The binder covered a broad, mixed surface on adenylate kinase from Oscillatoriales: a patch rich in leucine and methionine, loops around a prominent arginine, and a further stretch of nonpolar helix faces edged with charged side chains. The binder itself was a 64-residue miniprotein whose first and third helices made most of the contacts, with some help from the second.

Target sequence: MRLIFLGPFGTGKETQATILAEYWQLPYLALGDILRQAIAQETFLGLKAQSFMKQGKLVPDTLFIELLRQRLNQSDARRGWVLDGFPRNLSQAQALEQLLQEIGQRYDWVINFEVSLNTLLKRMLGQGDQNYTQPKLAQRLEVYPKQTAPINLIEFYQSRHCLKTIDGNLSVPVVTSSLQELLDLQVAV

Starting binder sequence: MKRKKIVEDPEELEALRLQIKIAALYYSNAPSDEDADRYFQIFRRLLENLDPDEAEEFMIGLYS

Predicted structure:
């Protein structure tokens, strides 16, 4: 099984991706963790990516593709994987498609987490968010759409008949049950 | 990245971290590349007032 998770941090995708990775005994591949590990190990790619971040720049997609190429070619990833944090836009999705073709792999499903920004803010602030008195940035996003990924990225995967959408506003057990049904998993007792 | 002043006061530092997290969410939820670029620049400028090692962790966090 090879799964791609879409959505920003705080959507609950990391929790669900970890659960599914453990269920199938597959590596959970978070792009941030791959990057952090490469930096800590002082690899050429890790230090090059760190240099961009120290300049206040986004890491180029070409570096991420090479980090993913190295990671996906490891023996523990041959049986499958759960990928999180990449792609985040259409250009990255197209680059990932090309990478997978080059290494003879194909993903099975793309799991899209829809979470309202208000839910994400509440989760980030917790129940004690009374200390948070209205940063100007939060006011502008209160009317943001429910969608948590770019529409052209969603359409790209919809056209491939591999997109499954999850309501990430729901509780962890409910979201887990929804995923188990969508993926036809055996329910644990 | 140019550092203007590193925030050291615990209350100001907590407020700064919250603003950084909010800017990262706005970047991640931006409906267009133009909005994403704008929120990234806000995020980056906020990081200039943070300890460089902690700022790097926030940069890595954008890829979660």
């Amino acid at each position: 099984m090879r799964l791609i998770f879409l959505g920003p941090f705080g959507t609950g995708k990391e929790t669900q991706a970890t659960i599914l990775a453990e269920y199938w005994q597959l590596p959970y591949l978070a792009l941030g963790d791959i990057l952090r590990q490469a930096i800590a190990q002082e690899t050429f790619l890790g230090l090059k990516a760190q240099s961009f971040m120290k300049q206040g720049k986004l890491v180029p997609d070409t570096l991420f593709i090479e980090l993913l190429r190295q990671r996906l070619n490891q023996s523990d990833a041959r049986r499958g994987w759960v990928l999180d944090g990449f792609p985040r836009n259409l250009s990255q999705a197209q680059a990932l498609e090309q990478l997978l073709q080059e290494i003879g792999q194909r993903y099975d499903w793309v799991i899209n987490f829809e979470v309202s920004l208000n839910t994400l803010l509440k989760r980030m602030l917790g129940q004690g968010d009374q200390n948070y008195t209205q940063p100007k940035l939060a006011q502008r996003l209160e009317v943001y759409p429910k969608q948590t990924a770019p529409i052209n990225l969603i359409e790209f995967y919809q056209s491939r008949h591999c997109l499954k959408t999850i309501d990430g506003n729901l509780s962890v057990p409910v979201v887990t049950s929804s995923l188990q049904e969508l993926l036809d998993l055996q329910v644990a007792v | 990245m140019k550092r203007k002043k590193i925030v050291e006061d615990p209350e100001e530092l907590e407020a700064l971290r919250l603003q950084i997290k909010i800017a990262a969410l706005y970047y991640s939820n931006a409906p267009s590349d133009e909005d994403a670029d704008r929120y990234f620049q806000i995020f980056r400028r906020l990081l200039e007032n943070l300890d460089p090692d902690e700022a790097e962790e926030f940069m890595i966090g954008l890829y979660s």

All structures and binding outcomes here were computed, not measured. Each trial placed one or two mutations in the working design, meaning the best binder so far, and only a predicted improvement was carried forward.

## Trial 1: N29→D/Y63→E

The complex with the binder bearing N29→D/Y63→E was predicted to be looser than the starting one. In helix 3, Y63 had rested against target L31, L35, V59 and F64. Glutamate formed a salt bridge with target R88 but gave up L31 and L35, probably a poor trade in such a nonpolar pocket. Binder position 29 also shifted from target P8 to Y144, so the loss could not be assigned to either mutation alone.

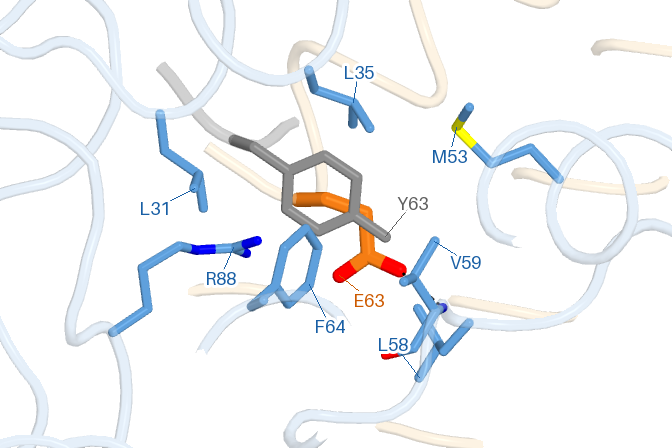
Y63→E near target L31, L35, F64 and R88, with the old side chain in gray, the new one in orange and target residues in blue. Throughout, dashed lines are the polar contacts of just the one model drawn; the text counts only contacts that most of the models share.

## Trial 2: F40→H/E57→Q

With F40→H/E57→Q, the binder ended up with weaker predicted binding. F40, in helix 2, had lain across the target's G56, K57 and L58 loop. The more polar histidine kept L58 and hydrogen-bonded to the G56 backbone, but covered less of the loop. In helix 3, glutamine lost the salt bridge from E57 to target R36. Either change may have hurt, and neither was kept.

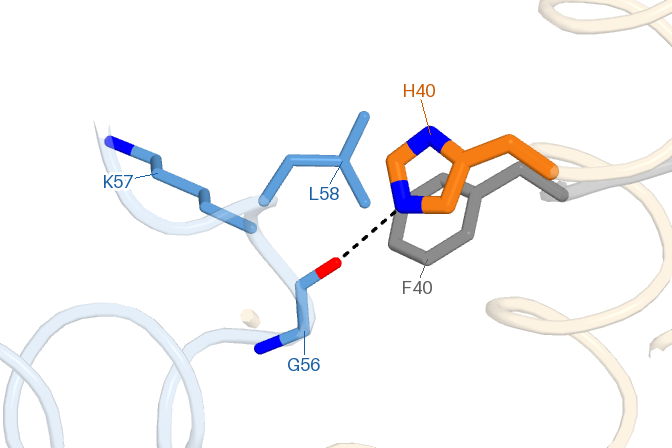
F40→H beside target G56, K57 and L58.

## Trial 3: Y26→E/P31→S

For Y26→E/P31→S, the computed verdict was favorable. In helix 1, Y26 had contacted target L117, A138 and L141, whereas glutamate paired with the positive charge of target R140. Binder position 31, in a loop, made no lasting contact as either proline or serine. The salt bridge was the more visible explanation, though removing a proline could also have relaxed the backbone. Both mutations entered the working design.

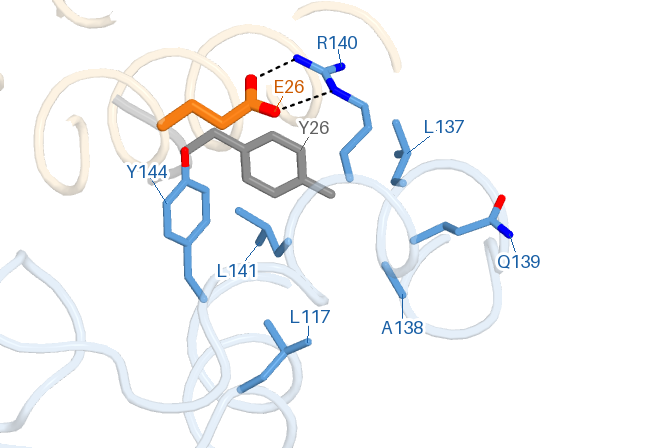
Y26→E among target L117, A138, R140 and L141.

## Trial 4: N29→M/I60→E

The modelled complex carrying N29→M/I60→E was about as tight as that of the working design. N29 had been touching target Y144 and hydrogen-bonding to Q147; methionine reached across P8, L120, Y144 and T148. Meanwhile, binder I60 had nestled against target G32, L35, R36 and M53, of which glutamate retained only M53. A gain at one site may have offset a loss at the other. The pair was left behind.

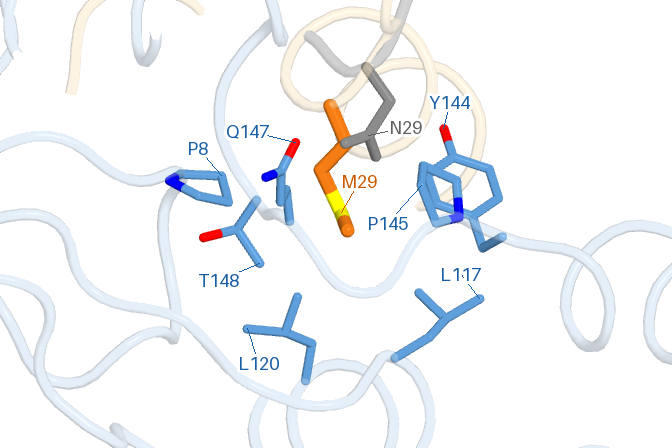
N29→M with target P8, L120, Y144, Q147 and T148.

## Trial 5: L62→Q/Y63→K

As for L62→Q/Y63→K, the binder was predicted to bind far worse. The backbone of L62 had hydrogen-bonded to target R88, and Y63 had occupied the target's L31, L35, V59 and F64 pocket. The mutant could not be placed reliably, so its contacts were unknown. Lysine would plausibly fit that greasy pocket as poorly as glutamate did, although the glutamine may have contributed too.

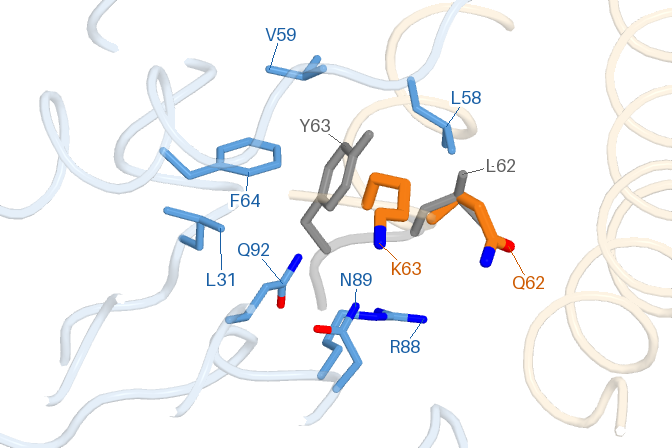
L62→Q and Y63→K with target L31, V59, F64 and R88.

## Trial 6: A15→S/E26→F

The prediction for A15→S/E26→F was unfavorable. Phenylalanine exchanged the salt bridge to target R140 for contacts with L117, L141, E142 and Y144. Serine only grazed target Q134, from a position that had made no stable contact. Elsewhere, binder S28 and S64 lost hydrogen bonds to target R88, so the cost could have come from several places. The working design stayed as it was.

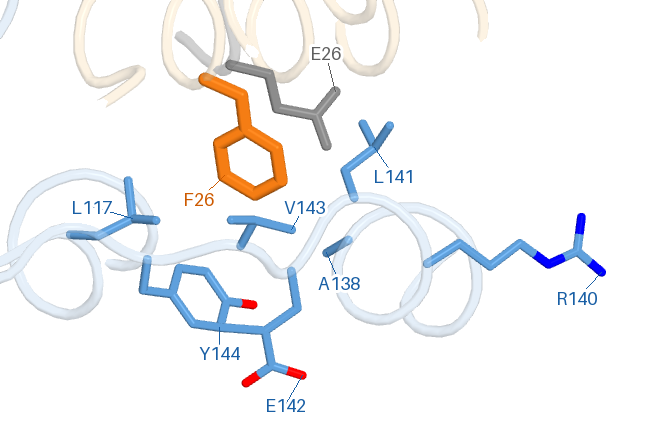
E26→F near target L117, R140, L141, E142 and Y144.

## Trial 7: A15→E/K21→I

With A15→E/K21→I, the complex was expected to be much looser. In helix 1, K21 had leaned on target M124, and isoleucine kept that contact while adding F9 and L125. Binder I22 lost its hold on M124, and position 15 had no steady partner before or after. These contacts did not explain so large a drop.

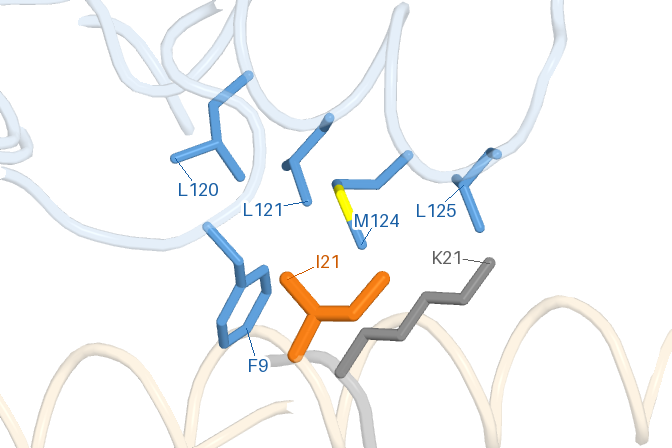
K21→I facing target F9, M124 and L125.

## Trial 8: N29→M

Given N29→M alone, the binder ended up with better predicted binding. Methionine gave up asparagine's hydrogen bond to target Q147, kept Y144, and added P8, P145 and T148. A flexible, nonpolar side chain seemed well suited to these proline and tyrosine rings. The result also implied that I60→E had cancelled this benefit in trial 4. M29 joined the working design.

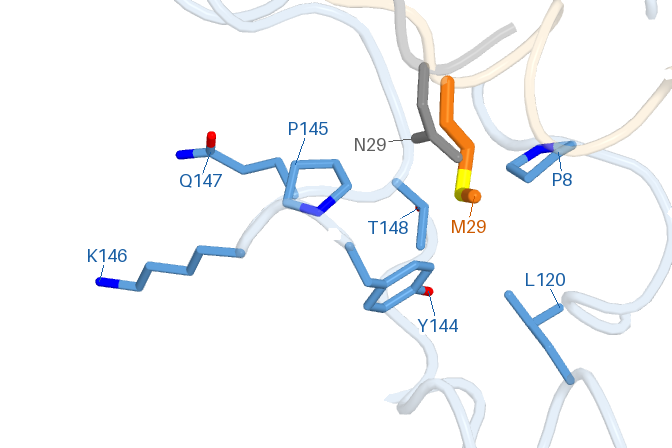
N29→M among target P8, Y144, P145, Q147 and T148.

## Trial 9: E26→Q/E57→A

For E26→Q/E57→A, the computed verdict was neutral. Two salt bridges disappeared, from binder E26 to target R140 and from binder E57 to target R36. Glutamine still touched target L141, while alanine had no regular partner. Neither bridge therefore looked essential, perhaps because water competes well for charged groups, and this cast doubt on charge pairing as the whole explanation for trial 3. Both glutamates stayed.

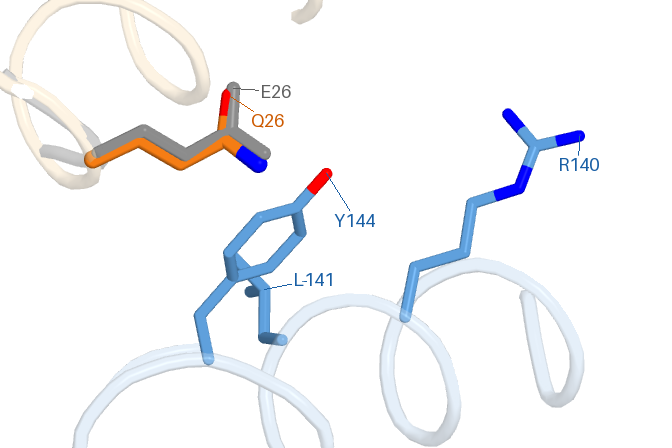
E26→Q beside target R140, L141 and Y144.

## Trial 10: S28→Y

The complex bearing S28→Y was predicted to be about as tight as before. In helix 1, serine had only brushed target P8, T148 and P150. Tyrosine settled against G7, P8, R88, T148 and A149 and hydrogen-bonded to the G7 backbone, while binder M29 lost contact with P8. The ring may partly have taken over surface that its neighbor already covered. It was not adopted in this trial.

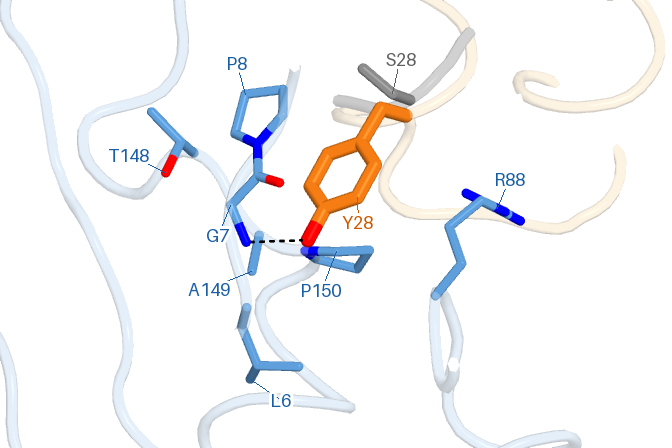
S28→Y with target G7, P8, R88, T148 and A149.

## Trial 11: L18→A/E26→F

As for L18→A/E26→F, the binder was expected to bind about as well as before. Alanine nearly lost the contact that L18 had made with target L125. Phenylalanine again removed the bridge to target R140, this time lying against L117, L141, Y144 and P145. The contrast with trial 6 suggested that a ring here was tolerable in some settings, though both the accompanying mutation and the working design differed. Neither change was kept.

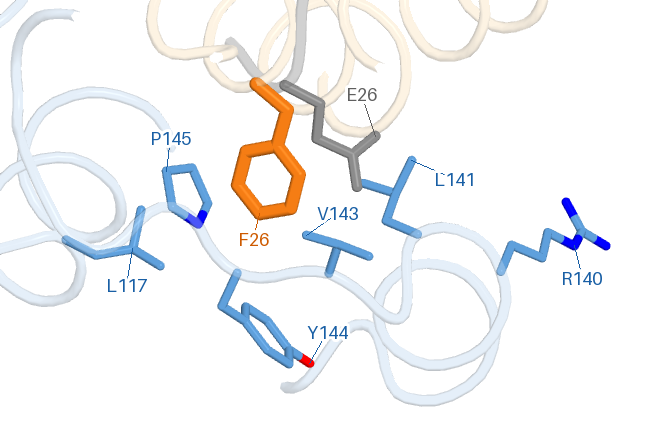
E26→F among target L117, R140, L141, Y144 and P145.

## Trial 12: S28→Y/E56→L

The predicted effect of S28→Y/E56→L on binding was favorable. Tyrosine made the same contacts as in trial 10. In helix 3, E56 had hydrogen-bonded to target Q50; leucine lost that bond but lay against both Q50 and M53. Since S28→Y alone had been neutral, the gain pointed to leucine covering the nonpolar M53 side chain, either by itself or in concert with the tyrosine. Both mutations were carried forward.

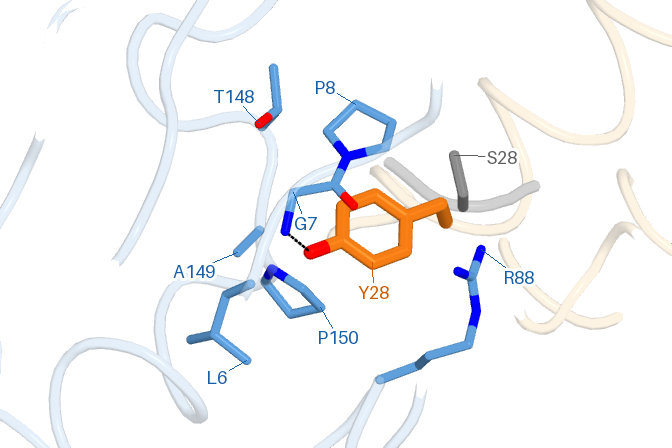
S28→Y near target G7, P8, R88, T148 and A149.

## Trial 13: L56→R

With L56→R, the modelled complex was looser than with the working design. Arginine only skimmed target Q50 and M53, where leucine had sat snugly, and nearby binder I60 lost contact with target L35. A long, charged side chain was probably a poor substitute for compact nonpolar bulk at this site.

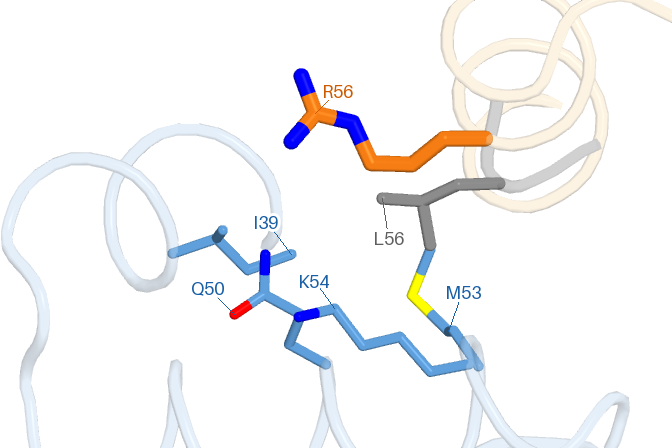
L56→R beside target I39, Q50, M53 and K54.

## Trial 14: L56→A

After L56→A, the binder ended up with far weaker predicted binding. Alanine no longer held target Q50 or M53, and binder I60 again slipped away from target L35. Because alanine is uncharged and favors helices, shedding the original glutamate's charge was unlikely to explain leucine's advantage. The position seemed to need reach, which arginine's long stem may have partly supplied. L56 remained.

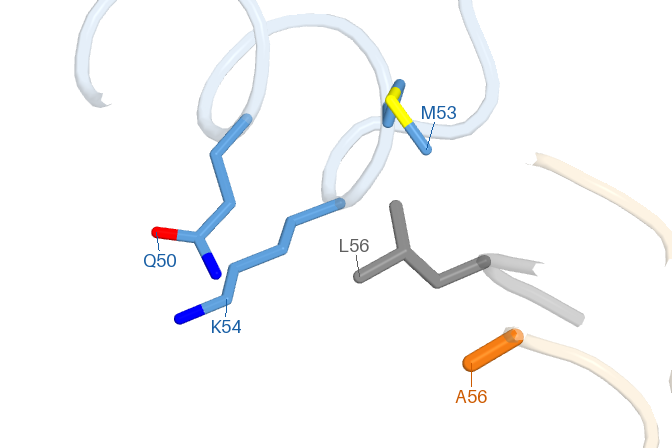
L56→A facing target Q50, M53 and K54.

## Trial 15: R3→Y

For R3→Y, the computed verdict was neutral. This position lay in the loop at the binder's N-terminus, and neither arginine nor tyrosine made a persistent contact with the target. With no partner to sense it, even a large change in chemistry apparently mattered little. The working design kept R3.

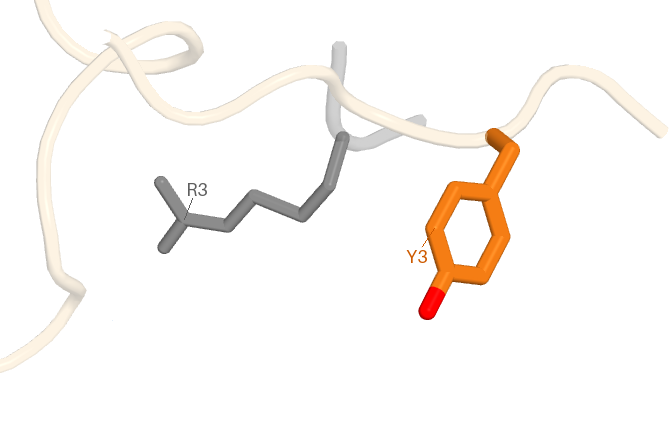
R3→Y, with the old binder overlaid on the new pose and no target residue near enough to draw.

## Trial 16: Y27→V/F40→L

The complex carrying Y27→V/F40→L was predicted to be looser. Binder Y27 and F40 had converged on target L58 from helices 1 and 2, with F40 also touching K57. Valine fell short of the target, and leucine kept only L58. Smaller side chains probably weakened the grip on this loop, and valine is also a modest helix former, but the two mutations were not tested separately.

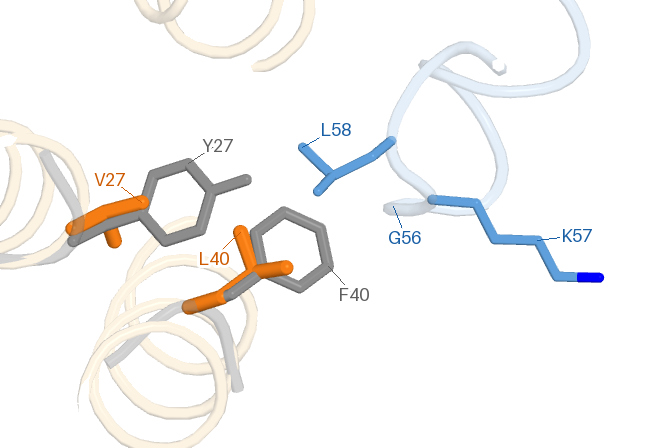
Y27→V and F40→L around target G56, K57 and L58.

## Trial 17: Y27→F

As for Y27→F, the binder was expected to bind about as well as before. Phenylalanine preserved the contact with target L58 and added R88, while the backbone of binder S64 lost its hydrogen bond to that arginine. The tyrosine hydroxyl thus appeared dispensable as long as the ring remained. With no gain, Y27 stayed.

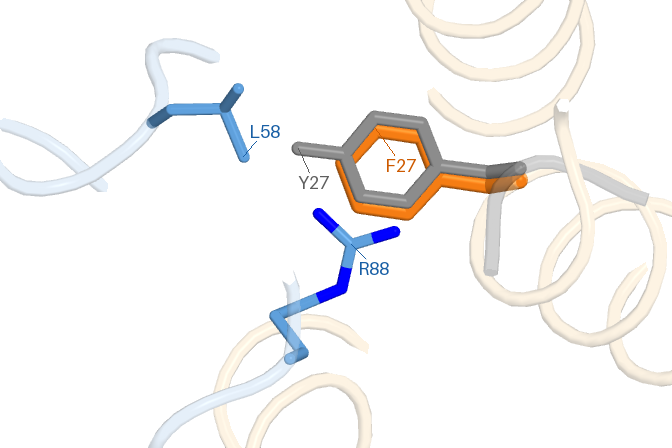
Y27→F with target L58 and R88.

## Trial 18: L18→A

The prediction for L18→A was neutral. In this working design, L18 had touched target M124, L125, T133 and L137, whereas alanine merely grazed L125 and Y132. Binder L25 picked up target M124, which may have compensated. As in trial 11, a leucine at the interface seemed to contribute little, and the working design was unchanged.

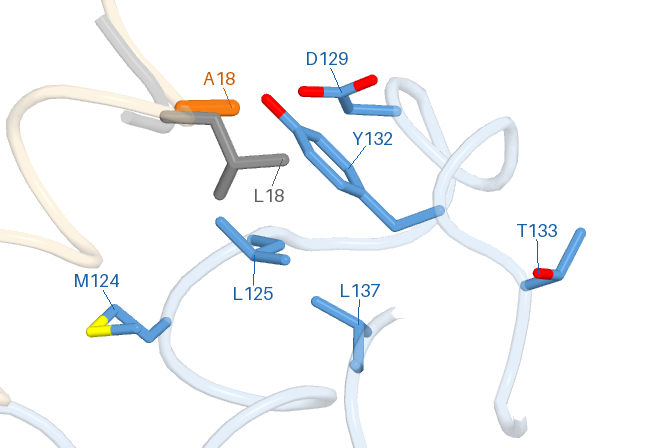
L18→A near target M124, L125, Y132, T133 and L137.

## The design and its target

The best design came from trial 12 and carried Y26→E/S28→Y/N29→M/P31→S/E56→L. It was predicted to bind far better than the starting binder, with a confidently modelled interface.

Final binder sequence: MKRKKIVEDPEELEALRLQIKIAALEYYMASSDEDADRYFQIFRRLLENLDPDEALEFMIGLYS

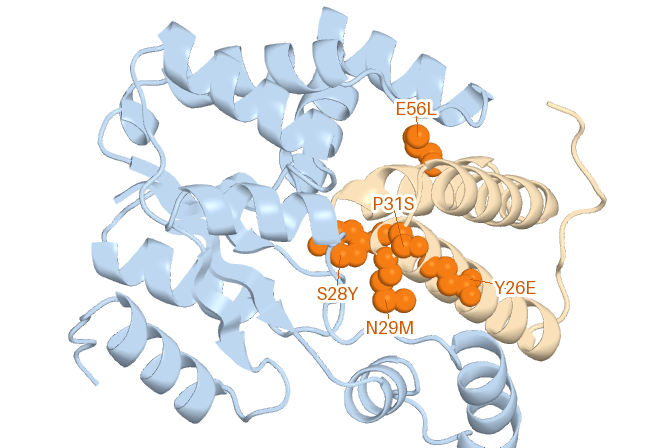
The whole final complex, with the target in pale blue, the binder in pale orange and the side chains that differ from the start as orange spheres.

On this target, the predictions favored nonpolar side chains long enough to reach their partners. The clearest cases were methionine at binder position 29, against target Y144, P145 and T148, and leucine at binder position 56, against target Q50 and M53. Paired mutations also supported keeping binder I60 over target L35 and M53, binder Y63 in the target's L31, L35 and F64 pocket, and aromatic rings at binder positions 27 and 40 around target L58. Either tyrosine or phenylalanine served at 27.

Other binder positions allowed more freedom. Positions 3 and 18 tolerated the changes tried, tyrosine at 28 brought no predicted gain by itself, and the salt bridges from E26 and E57 could be removed together without an evident cost.

The predictions argued against alanine or arginine at binder position 56, glutamate at 60 and, less directly, either charge at 63. A15→E/K21→I was also strongly disfavored, for reasons the contacts left unclear. Overall, they favored a binder that covers the target's nonpolar patches with well-fitted hydrophobic side chains and keeps charges out of them.